The target is an MmcQ/YjbR family DNA-binding protein from Alphaproteobacteria.

Target sequence: MTRDEFRTLALSFAGTTQAPHFDRTAFKAKRIFATLAADGRSANLLLTPEEQEFFSAVNPAGFRRLANKWGDQGWTCATLADVDAGLMRDVLAKAWHLASPSKPVRPRRK

Starting minibinder: SEEENEELFEQIKELLKKIAKTKDSKYIRIIIRLYLFSADVFEEIDDETEVKIILSVVASFAKALLAQ

The two are predicted to dock like this:
Amino acid sequence: MTRDEFRTLALSFAGTTQAPHFDRTAFKAKRIFATLAADGRSANLLLTPEEQEFFSAVNPAGFRRLANKWGDQGWTCATLADVDAGLMRDVLAKAWHLASPSKPVRPRRK
Amino acid sequence: SEEENEELFEQIKELLKKIAKTKDSKYIRIIIRLYLFSADVFEEIDDETEVKIILSVVASFAKALLAQ
Repeated sequence: MTRDEFRTLALSFAGTTQAPHFDRTAFKAKRIFATLAADGRSANLLLTPEEQEFFSAVNPAGFRRLANKWGDQGWTCATLADVDAGLMRDVLAKAWHLASPSKPVRPRRK
Repeated sequence: SEEENEELFEQIKELLKKIAKTKDSKYIRIIIRLYLFSADVFEEIDDETEVKIILSVVASFAKALLAQ
């Protein structure tokens, strides 16, 4: 997908805004859940460490963990050309959910 | 129980990883979507019996695909 398609998709989630973040564009709900690289070729996504491990294991071309403390917490680089647009929508929805105060709106039963 | 459903979800993850390692790379997108679907079922459906039924079907599908 293109950078413009990624930007439009990220902003489609409720309460999401964009702002400069160092040399990247950040997309923020309650917290930042994605950043877009300046060259528009990759995006960093807030995933759980479990999701990061799974996605990197099954699609290492499309997903790789960041080699730093952010990566240890689940932040994952997605190569936009190697991730289907429909799949990216599903992954971004997960990232947005992690960054949202969703619990008070809908009680979850165990 | 939720614990049984969590174990079933873990089993699905391992089955899907095996498919990714042993089958054509064309399955990768499907595998990730099955993972995300299973996670949504586990997290969003309140009825533990419905979760067990749905995740059991996903596990059976993954086992069948590995057996091919």

Nothing was measured in a lab; all structures and effects on binding are a model's predictions.

## Glu48Asp

The first mutant, Glu48Asp in the binder's third helix, left predicted binding essentially unchanged. Neither side chain had a lasting contact with the target, so shortening it probably mattered little. The starting design was kept.

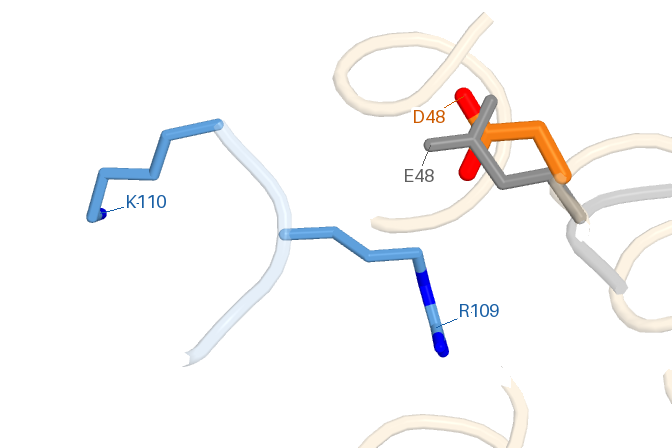
Glu48Asp, with the old side chain in gray, the new one in orange and target residues Arg109 and Lys110 in blue. Here and below, any dashes link polar atoms that lie close in one sampled model; the discussion ignores those that don't recur across predictions.

## Ile31His

Ile31His, in helix 2, greatly reduced predicted binding. Isoleucine had rested against the target's Phe54 and Val58, whereas the mutant could not be placed reliably on the target. A polar ring likely suited this greasy patch poorly.

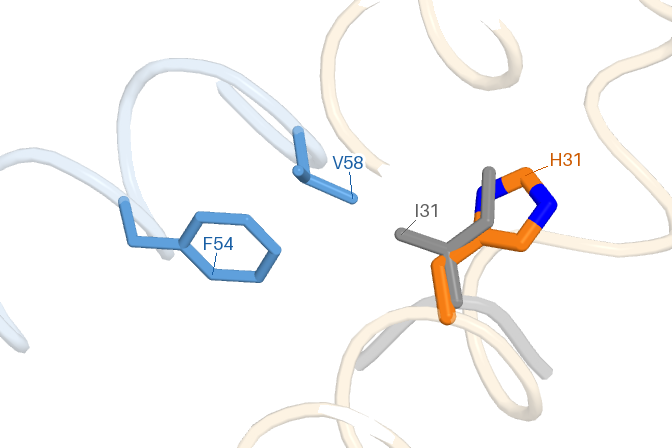
Ile31His beside target residues Phe54 and Val58.

## Lys13Phe

With Lys13Phe in helix 1, predicted binding was weaker. Lysine had lain against the target's Glu50 and Phe54 and formed a salt bridge with Glu50. Phenylalanine touched both, plus the target's Glu53, but that apparently did not make up for the lost charge pair.

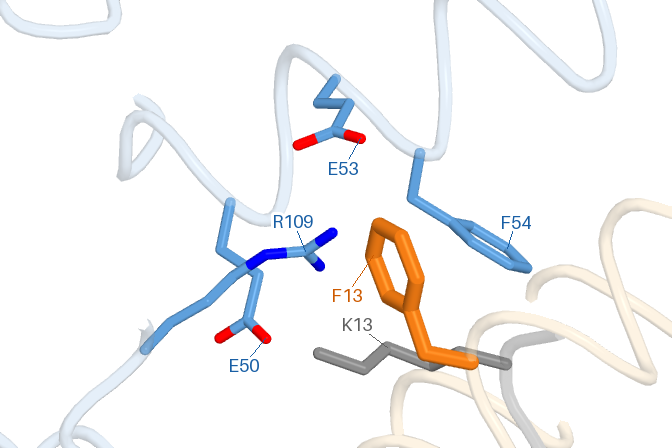
Lys13Phe with target residues Glu50, Glu53 and Phe54.

## Ile32Val

The helix 2 replacement Ile32Val improved predicted binding, making this mutant the best design so far. Valine kept isoleucine's contacts with the target's Phe55 and Leu87 but gave up Val58. Among other shifts, binder Tyr35 gained a hydrogen bond to target Glu50, binder Lys17 reached target Ala57, and binder Glu10 no longer sat near the like-charged Glu50. The smaller side chain may have let the helices settle more comfortably.

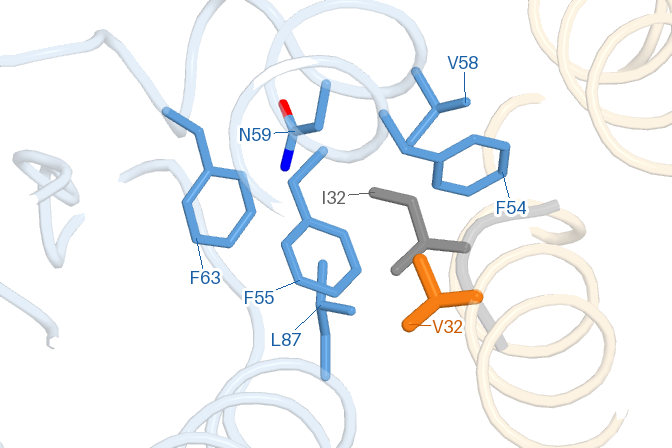
Ile32Val among target residues including Phe55, Val58 and Leu87.

## Glu10Arg

Added to the Val32 design, Glu10Arg was predicted to be harmless, with no gain to keep. Neither residue at this helix 1 position held on to the target, which may be why reversing the charge did so little.

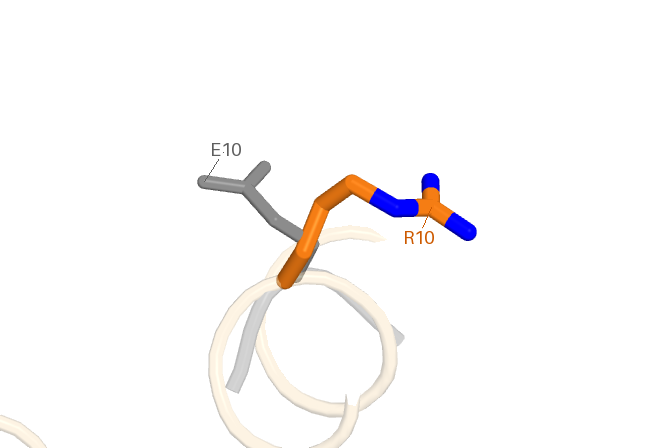
Glu10Arg, with no target residue near enough to draw.

## Val32Lys

Predicted binding was far weaker with Val32Lys. Valine had nestled against the target's Phe55 and Leu87; with lysine, no dependable binding arrangement emerged. Burying a long, charged side chain among hydrophobic ones was the likely cost.

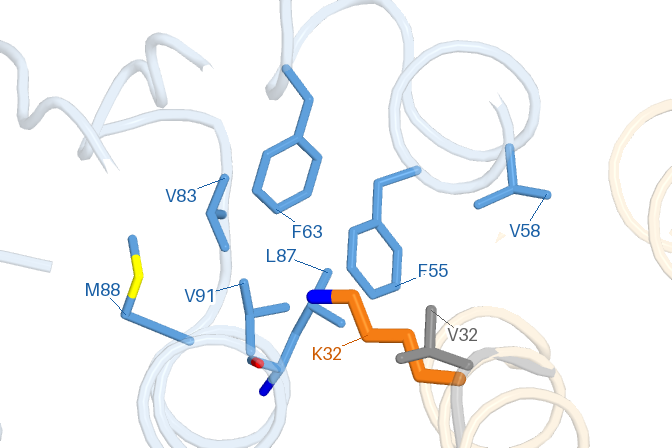
Val32Lys laid onto the earlier design's pose, with target residues including Phe55, Val58 and Leu87.

## Phe42Asp and Ile45Leu

This mutant paired Phe42Asp in helix 2 with Ile45Leu in the following loop. Predicted binding was about the same, and neither was retained. Phe42 had leaned on the target's Arg108 and made a backbone hydrogen bond to it, while Ile45 grazed it. The new residues lost those contacts, suggesting that this target loop contributed little.

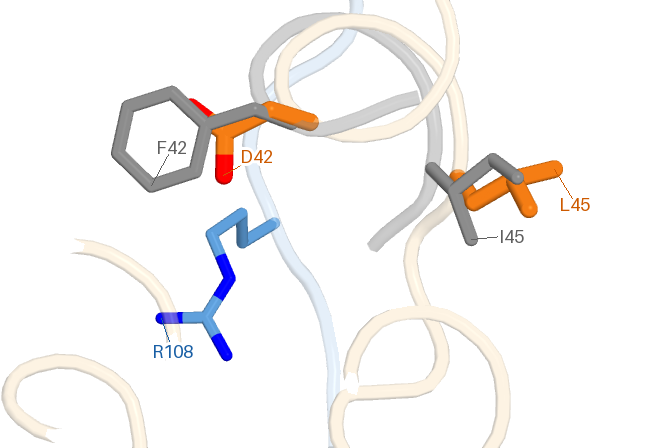
Phe42Asp and Ile45Leu with target residue Arg108.

## Arg33Tyr

Arg33Tyr, in helix 2, was expected to reduce affinity. Arginine had lain against the target's Asp90 in a salt bridge, whereas tyrosine found no stable partner. Binder Phe42 also slipped off target Arg108, but the missing charge pair seemed the likelier cause.

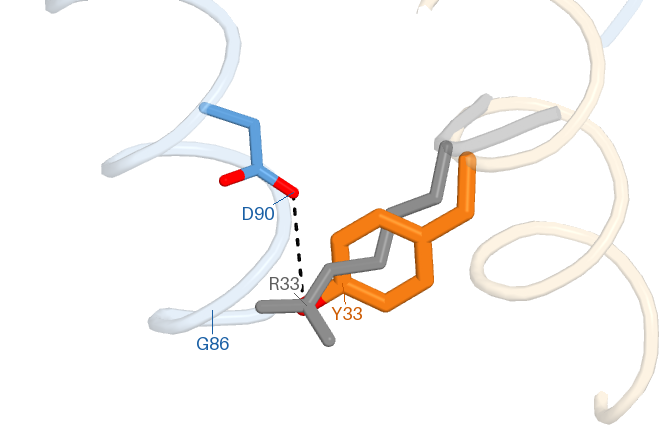
Arg33Tyr with target residues Gly86 and Asp90.

## Ile31Val and Phe42Trp

Together, Ile31Val and Phe42Trp left predicted binding roughly unchanged and were not carried forward. Valine preserved isoleucine's contact with the target's Phe54, consistent with position 31 accepting a smaller hydrophobic residue. Tryptophan only brushed the target's Arg108 and Arg109, in place of phenylalanine's closer contact with Arg108.

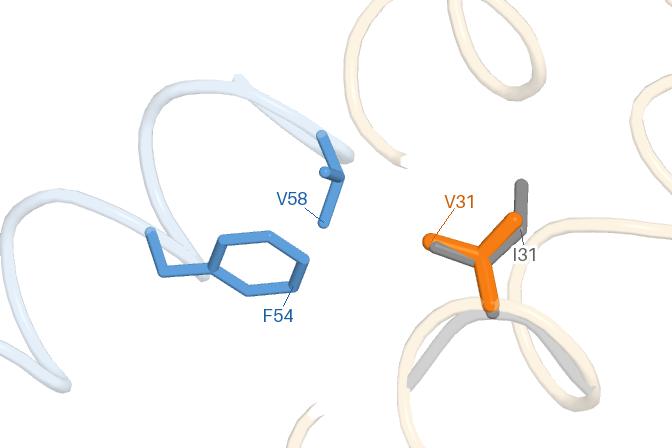
Ile31Val beside target residues Phe54 and Val58.

## Ile28Leu

Ile28Leu, in helix 2, was predicted to be helpful and joined Val32 in the best design so far. Isoleucine had only skimmed the target's Val58, Asn59 and Leu87, while leucine sat firmly against them. The two side chains are the same size, so leucine's later branch point probably fitted this surface better. Binder Phe42 again lost its packing against target Arg108.

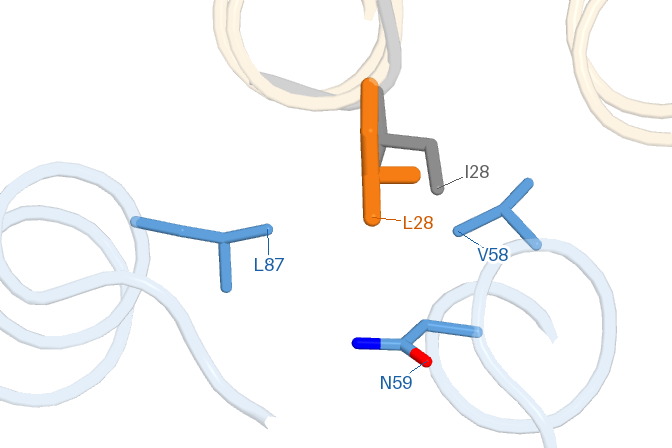
Ile28Leu with target residues Val58, Asn59 and Leu87.

## Leu16Lys

In helix 1, Leu16Lys sharply reduced predicted binding. Leucine had covered part of the target's Phe54, and the lysine mutant yielded no trustworthy complex. A charged group was presumably a poor substitute for a hydrophobic contact with that ring.

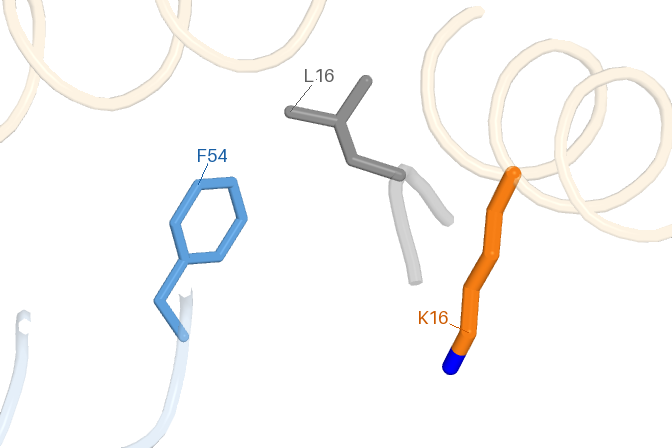
Leu16Lys beside target residue Phe54.

## Tyr35Ile

Tyr35Ile, in helix 2, was predicted to be very harmful. Tyrosine had spanned the target's Glu50, Glu51, Phe54 and Phe55 and hydrogen-bonded to Glu50. With isoleucine, the binder's placement became uncertain. Hydrophobicity alone seemed insufficient where a broad ring with a polar tip could serve both aromatic and acidic neighbors.

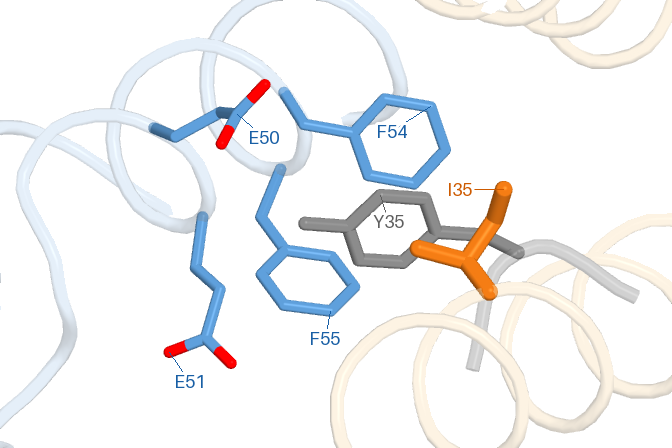
Tyr35Ile with target residues Glu50, Glu51, Phe54 and Phe55.

## Lys26Ser and Ala39Ser

With Lys26Ser and Ala39Ser in helix 2, predicted binding was stronger, and both were carried forward. Neither position engaged the target consistently, before or after. Elsewhere, binder Ile31 regained target Val58, while binder Leu28 lost target Leu87. These contacts did not clearly explain the gain, and neither serine was tested alone.

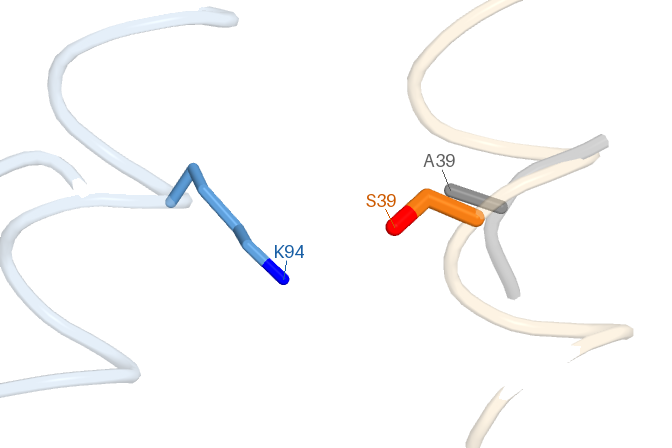
Ala39Ser with target residue Lys94.

## Phe9Leu and Lys13Phe

Combining Phe9Leu and Lys13Phe in helix 1 reduced predicted binding. Leucine lost Phe9's contact with the target's Glu50. Phenylalanine at position 13 also lost Glu50, salt bridge included, and merely grazed the target's Phe54. The result agreed with Lys13Phe alone, leaving the effect of Phe9Leu unclear.

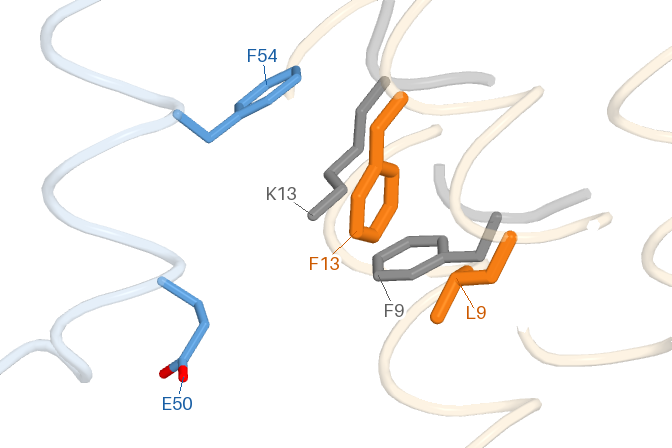
Phe9Leu and Lys13Phe with target residues Glu50 and Phe54.

## Lys17Glu and Arg29Gln

Lys17Glu in helix 1 and Arg29Gln in helix 2 were jointly predicted to be harmful. Glu17 still touched the target's Phe54 and Ala57 but could not reproduce lysine's salt bridge to Glu53. Gln29 kept the target's Gly86 while losing arginine's contact with Leu87 and salt bridge to Asp84. Either replacement, or both, could have been responsible.

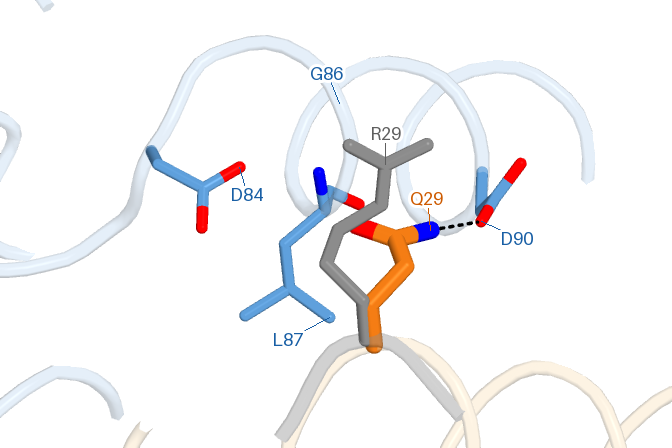
Arg29Gln with target residues Asp84, Gly86, Leu87 and Asp90.

## Arg29Met and Leu36Asn

The helix 2 pair Arg29Met and Leu36Asn was expected to enhance affinity, and both entered the best design so far. Methionine gave up the salt bridge to the target's Asp84 but stayed against Gly86 and Leu87. Leu36 had touched the target's Phe55, Asp90 and Lys94; asparagine kept Lys94 and hydrogen-bonded to the backbone of Asp90.

Nonpolar packing at position 29, the new hydrogen bond, or both may have helped. The gain came even though binder Glu43 now sat near the target's like-charged Glu50.

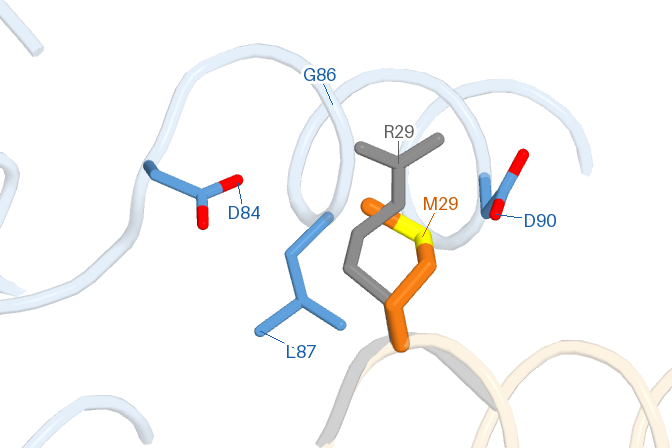
Arg29Met with target residues Asp84, Gly86, Leu87 and Asp90.

## Ile31Gln

Ile31Gln made predicted binding much weaker. Where isoleucine had pressed against the target's Phe54 and Val58, glutamine made only glancing contact. Binder Glu43 was no longer near target Glu50, but this did not compensate. With valine tolerated and histidine not, position 31 appeared to need a nonpolar side chain.

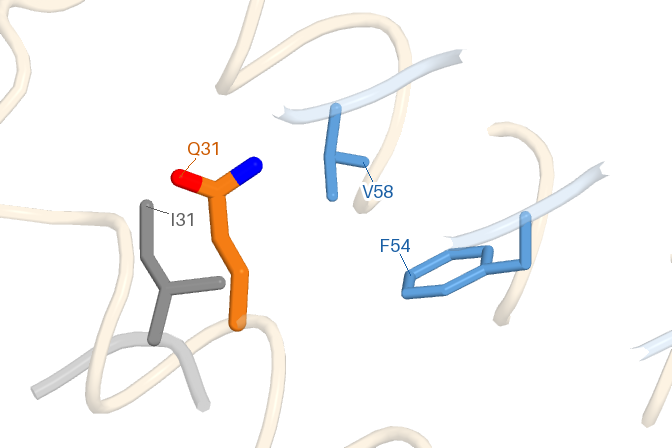
Ile31Gln beside target residues Phe54 and Val58.

## The resulting design

The best design overall carried Lys26Ser, Ile28Leu, Arg29Met, Ile32Val, Leu36Asn and Ala39Ser. Its predicted binding was far stronger than that of the starting design, and its interface was modelled with confidence.

Final sequence: SEEENEELFEQIKELLKKIAKTKDSSYLMIIVRLYNFSSDVFEEIDDETEVKIILSVVASFAKALLAQ

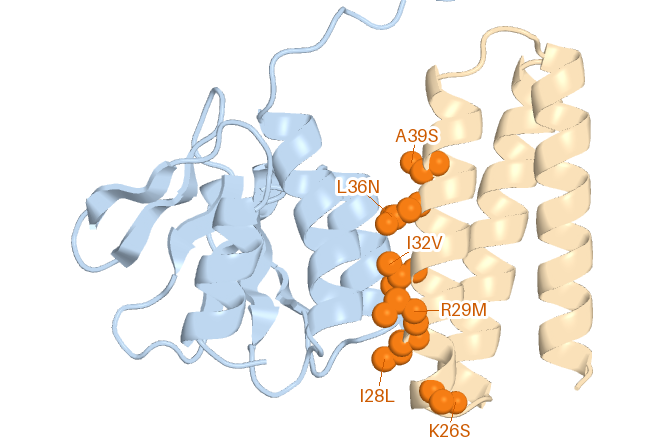
The final complex, with the target in pale blue, the binder in pale orange and side chains that differ from the start as orange spheres.

## What this target wants

Above all, the predictions favored hydrophobic cover for the target's Phe54, Phe55, Val58 and Leu87. The binder supplied it with Leu16, Leu28, Ile31 and Val32, and shape mattered: leucine outdid isoleucine at 28, as valine did at 32. Binder Tyr35 linked this patch to the target's Glu50 through its ring and a hydrogen bond.

Around the patch, the predictions favored positive residues facing the target's acids: binder Lys13 with Glu50, Arg33 with Asp90 and, less certainly, Lys17 with Glu53. The salt bridge to target Asp84 was dispensable when the binder had both a nonpolar Met29 and a hydrogen-bonding Asn36. Binder positions 10, 42, 45 and 48 tolerated the replacements tried.

The changes to avoid were those with the largest predicted losses: a charge at binder position 16 or 32, a polar residue at 31, or a smaller aliphatic side chain in place of Tyr35. Trading Lys13 or Arg33 for an aromatic ring carried a smaller but clear predicted cost.